Scientist: The target is the uncharacterized protein MJ0308 from Methanocaldococcus jannaschii.

Target sequence: MDVNEIRENAKKLMELMMLDKPFVAVKLAKSKEEIPEGYETLDEEKRHCEMIQMARLERKKLYATVDKHLCKGGAYAMGVFRNPPEPLATGKLYVKLGNFKDEEAAKKTVDAIPKVEEEIYATVYAPLDETDFIPDSIVFIGEPLYALRLVQAILYHKGGRFQADFSGIQSLCADAVAAVYTRKAPNMTLGCNGSRKYAGIKPEEVVVAFPPEKLKDIVEAIEHFRQVWTCGH

Starting minibinder: GLSEEEYAAFLEAVEEGRAEAEAEGNSRELSEEEMAEAAEWFELFLYFGGLDLEEAQKALKSVYKDLVNQ

Every structure here, and every gain, loss or tie, is computed rather than measured.

What happens when the binder takes G17F and G49M?

Colleague: It ranks far better and becomes the baseline. Gly49, in a binder loop, only grazes the target, whereas Met49 packs against target Leu93, Tyr94 and Leu97. Binder Phe48 and Gly50 gain backbone hydrogen bonds, while binder Tyr47 and Leu51 lose contacts. Covering that hydrophobic patch probably helps, although G17F, with no steady target contact in helix 1, may also contribute.

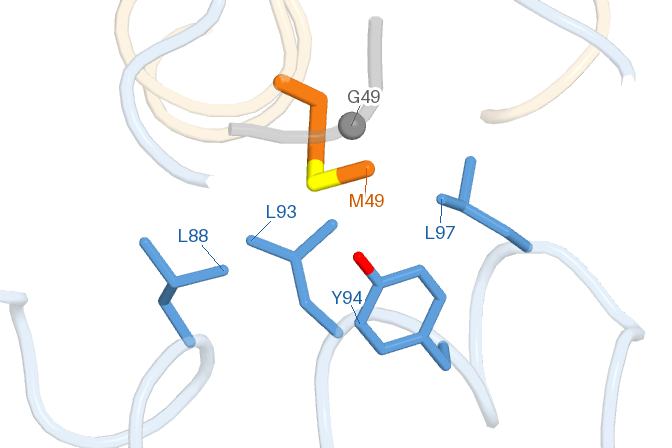
G49M beside target Leu88, Leu93, Tyr94 and Leu97, with the old side chain gray, the new one orange and target residues blue. The close-ups each come from a single predicted structure, whose polar contacts are dashed; a bond that most other predictions lack is treated as absent in the text.

Scientist: What about adding S31N, F45I and E55D?

Colleague: Predicted binding is about the same, so the baseline stays. Binder position 31 has no lasting contact either way. In helix 2, Phe45 touches target Leu93, Lys96 and Leu97, but the smaller isoleucine keeps only Leu97. In helix 3, Asp55 retains the salt bridge to target Lys197 and adds a hydrogen bond to Tyr198. These changes may offset each other.

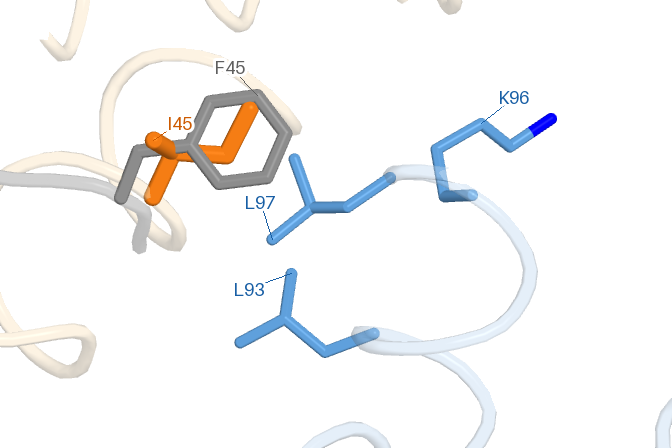
F45I with target Leu93, Lys96 and Leu97.

Scientist: And F45I and E55D with Y47K?

Colleague: That is a predicted gain, and all three carry forward. Binder Ile45 and Asp55 behave much as in the previous step, though Asp55 now also packs against target Lys197. Binder position 47 only brushes target Leu70 and Lys72, whether tyrosine or lysine, so the contacts don't clearly explain the gain.

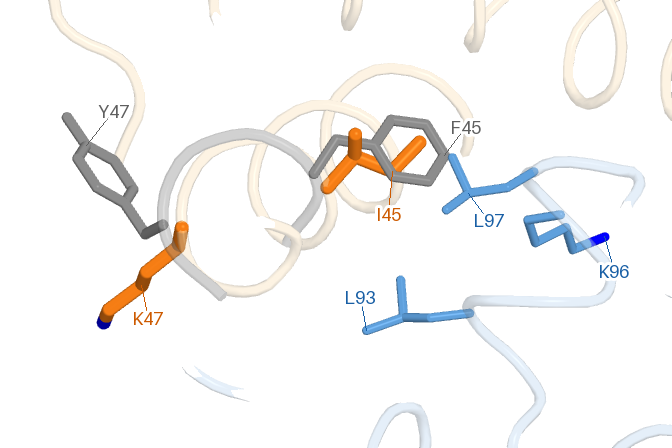
F45I and Y47K, shown with target Leu93, Lys96 and Leu97.

Scientist: How do L44R and A59V fare?

Colleague: They rank about level and aren't kept. Arg44, in binder helix 2, rests on target Pro87 as leucine does. Val59, in helix 3, packs against target Leu97, which alanine hardly reaches, but binder Phe48 and Leu51 each lose a contact.

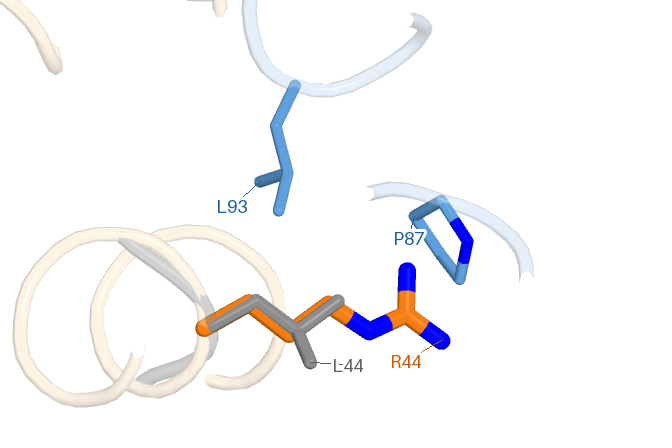
L44R near target Pro87 and Leu93.

Scientist: What do F48E and M49L do?

Colleague: Predicted binding is weaker. Phe48, at the end of binder helix 2, lies against target Lys72, Phe81, Pro85 and Leu88. Glutamate keeps backbone hydrogen bonding but loses Phe81, while binder Leu49 lacks methionine's contact with target Leu88. A charge in greasy surroundings, the shorter reach of leucine, or both could be responsible.

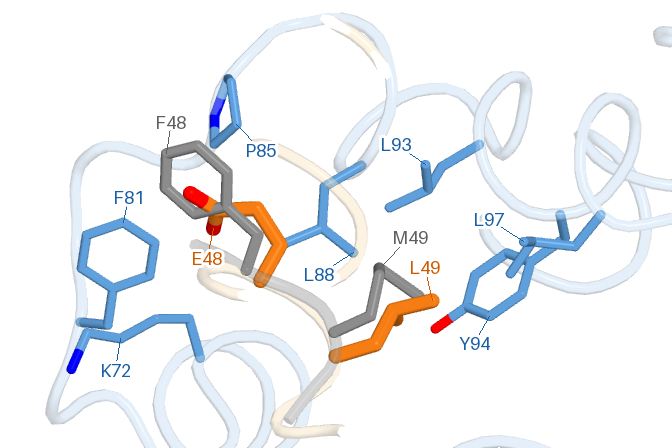
F48E and M49L among target Lys72, Phe81, Pro85, Leu88, Leu93, Tyr94 and Leu97.

Scientist: Suppose the step is L44F, L51Q and S62H.

Colleague: The predicted loss is large. Binder Phe44 extends beyond target Pro87 to Pro85, Leu88 and Leu93, and His62 in helix 3 adds packing while keeping serine's hydrogen bond to the target Lys96 backbone. In the binder loop, however, polar Gln51 gives up leucine's packing against target Tyr198, and binder Phe48 loses target Leu88. Those losses may outweigh the additions, but no single mutation can be blamed.

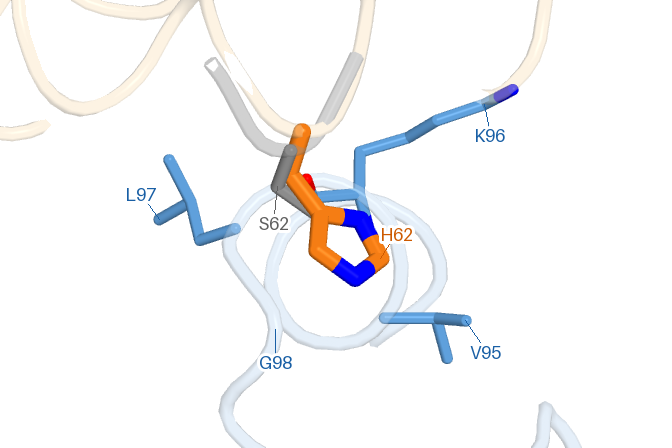
S62H with target Val95, Lys96, Leu97 and Gly98.

Scientist: And F48M alone?

Colleague: The ranking hardly moves, and Phe48 stays. Methionine preserves the backbone hydrogen bond to target Lys72 and all of phenylalanine's packing partners, adding target Gly73 and Leu93 to its contacts. This suggests that a hydrophobic side chain with enough reach can stand in for the ring.

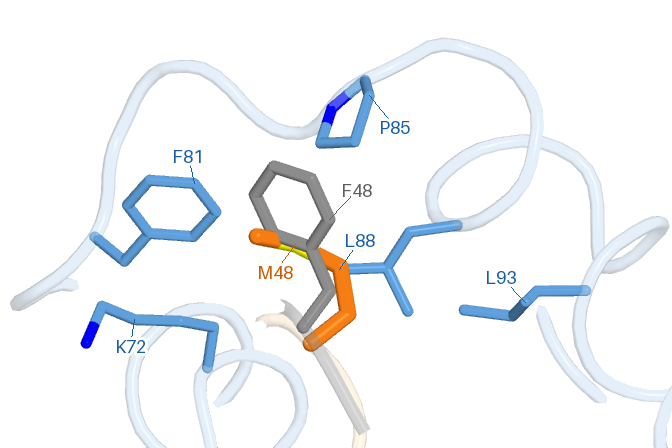
F48M against target Lys72, Phe81, Pro85, Leu88 and Leu93.

Scientist: How about F48I with G50Q?

Colleague: The pair ranks far worse. Binder Ile48 picks up target Leu93 but loses Phe81. In the loop, Gln50 keeps glycine's backbone hydrogen bond to target Arg47 and adds contacts with target Leu70 and Cys71. Despite these, branched isoleucine may fit poorly, or the loop may need a backbone shape that glycine adopts most easily.

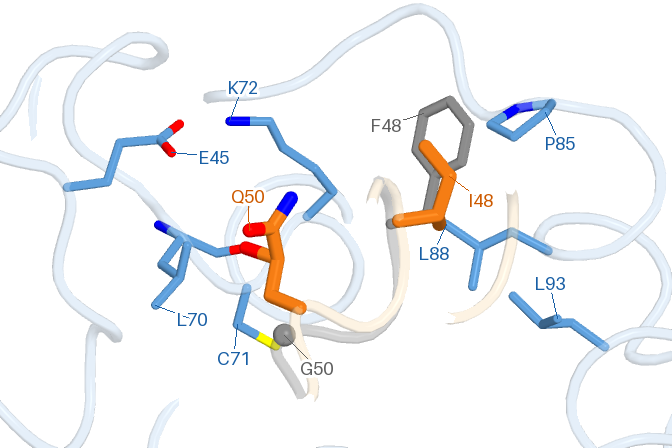
F48I and G50Q with target Leu70, Cys71, Lys72, Pro85, Leu88 and Leu93.

Scientist: What comes of E22K, G50A and D55E?

Colleague: Together they are predicted to destabilize the complex. Position 22, in binder helix 1, makes no steady contact before or after. Binder Ala50 adds packing against target Arg47, Leu70 and Cys71, but Glu55 loses aspartate's hydrogen bond to target Tyr198. Binder Ile45, Phe48 and Leu51 also lose contacts while Asp52 gains some, hinting that the loop settles differently.

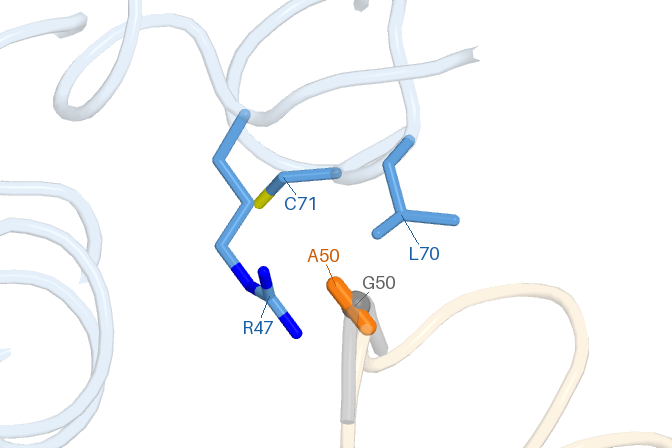
G50A beside target Arg47, Leu70 and Cys71.

Scientist: And G50F with V63Y?

Colleague: Predicted binding is far weaker. In the baseline, binder Gly50 hydrogen-bonds to target Arg47, and Val63 in helix 3 leans on target Lys96. The mutant can't be placed reliably, so its contacts are unknown. A ring at position 50 might simply be too bulky.

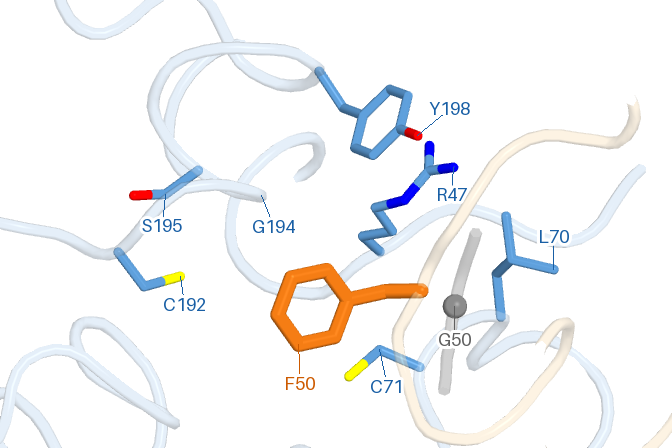
G50F with target Arg47, Leu70, Cys71, Cys192, Gly194, Ser195 and Tyr198.

Scientist: What about G50L with D52F?

Colleague: This is a large predicted loss, again without a trustworthy bound structure. The mutations alter loop residues whose backbones bond to target Arg47 and Tyr198. Every step replacing binder Gly50 so far ranks worse, which suggests that glycine matters, although each includes another mutation.

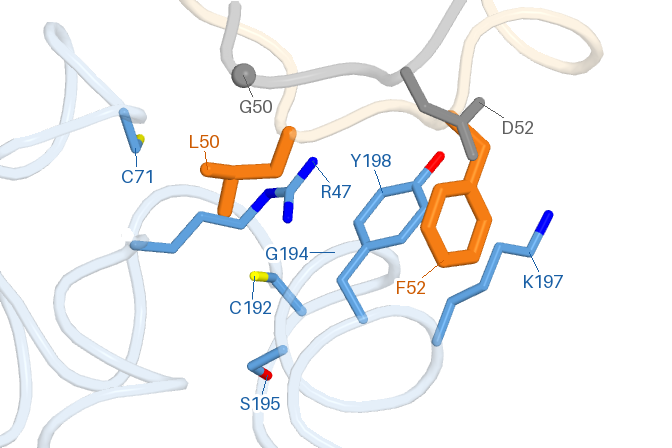
G50L and D52F with target Arg47, Cys71, Cys192, Gly194, Ser195, Lys197 and Tyr198.

Scientist: What does S62R do alone?

Colleague: It ranks slightly better and becomes the baseline. Binder Ser62 hydrogen-bonds to the backbone of target Lys96. Arginine instead lies along that lysine and bonds to the backbones of target Val95, Phe100 and Lys101. Its length and multiple hydrogen-bond donors probably suit the carbonyl oxygens there.

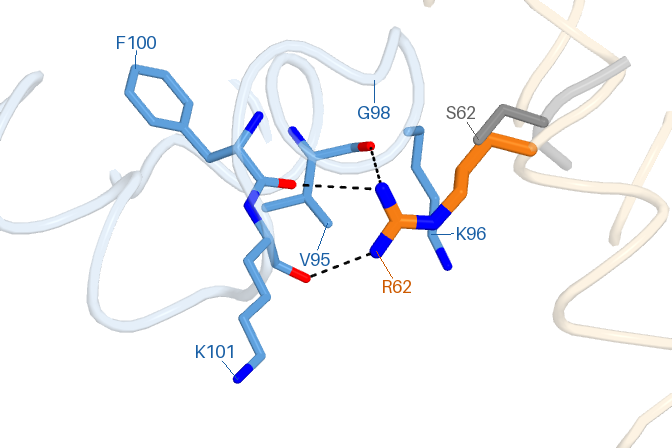
S62R with target Val95, Lys96, Gly98, Phe100 and Lys101.

Scientist: How does that baseline respond to F48E and M49I?

Colleague: With a predicted loss. Binder Glu48 lacks phenylalanine's packing against target Phe81 and Leu88, and Ile49 lacks methionine's against Leu88. Binder Arg62 also sheds some contacts. As with the earlier glutamate, poorer coverage of the hydrophobic patch is a plausible cause.

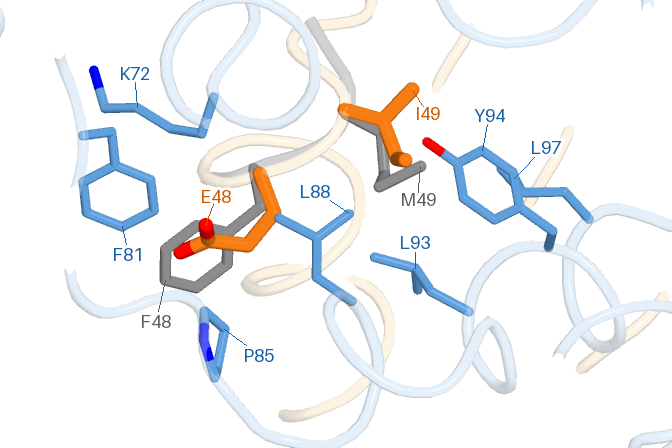
F48E and M49I among target Lys72, Phe81, Pro85, Leu88, Leu93, Tyr94 and Leu97.

Scientist: And W41Y with R62D?

Colleague: They are predicted to destabilize the complex greatly. Tyr41, in binder helix 2, touches target Pro87, Leu93 and Lys96 just as tryptophan does. Binder Asp62 meets target Leu97 but loses arginine's hydrogen bonds, which a carboxylate cannot donate, and binder Met49 loses target Leu88 and Tyr94. The charge reversal is a likely contributor, though the smaller ring may matter too.

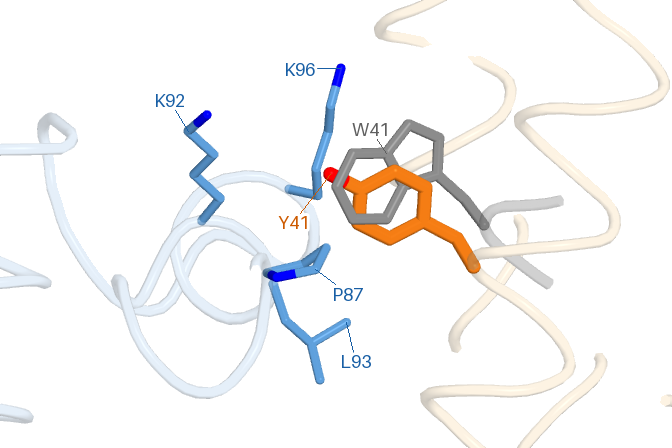
W41Y beside target Pro87, Lys92, Leu93 and Lys96.

Scientist: Which design ranks best overall?

Colleague: The one carrying G17F, F45I, Y47K, G49M, E55D and S62R. It ranks far better than the start, and its interface is predicted with confidence.

Final sequence: GLSEEEYAAFLEAVEEFRAEAEAEGNSRELSEEEMAEAAEWFELILKFMGLDLEDAQKALKRVYKDLVNQ

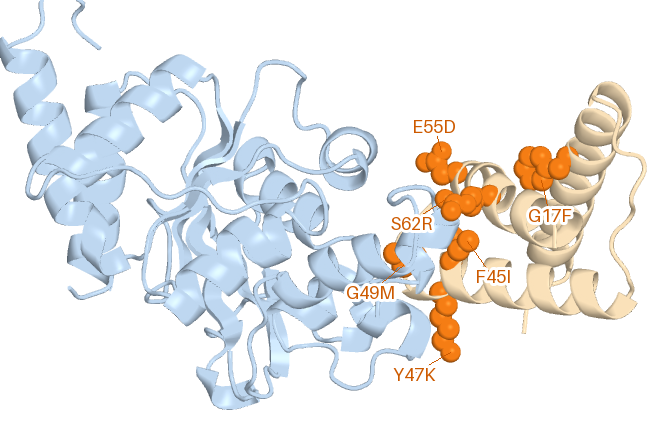
The final complex, with the target pale blue, the binder pale orange and side chains that differ from the start as orange spheres.

Scientist: So what does this target want from a binder?

Colleague: The predictions favor hydrophobic side chains with reach at binder positions 48 and 49: phenylalanine or methionine against target Phe81, Pro85 and Leu88, then methionine against Leu88, Leu93, Tyr94 and Leu97. Binder Trp41 and Ile45 extend that packing.

In the binder loop, they favor Gly50, with its backbone bonded to target Arg47, and Leu51 and Asp52 against target Tyr198. Along binder helix 3, Asp55 pairs with target Lys197 and Tyr198, Val63 and Asp66 meet target Lys96, and Arg62 offers a slight predicted gain, apparently by reaching the target backbone.

The changes to avoid, judging from mutations made in combination, are any side chain at binder position 50, negative charge at 48 or 62, branched replacements at 48 or 49, and perhaps a polar residue at 51. Extra contacts alone don't make a design rank better.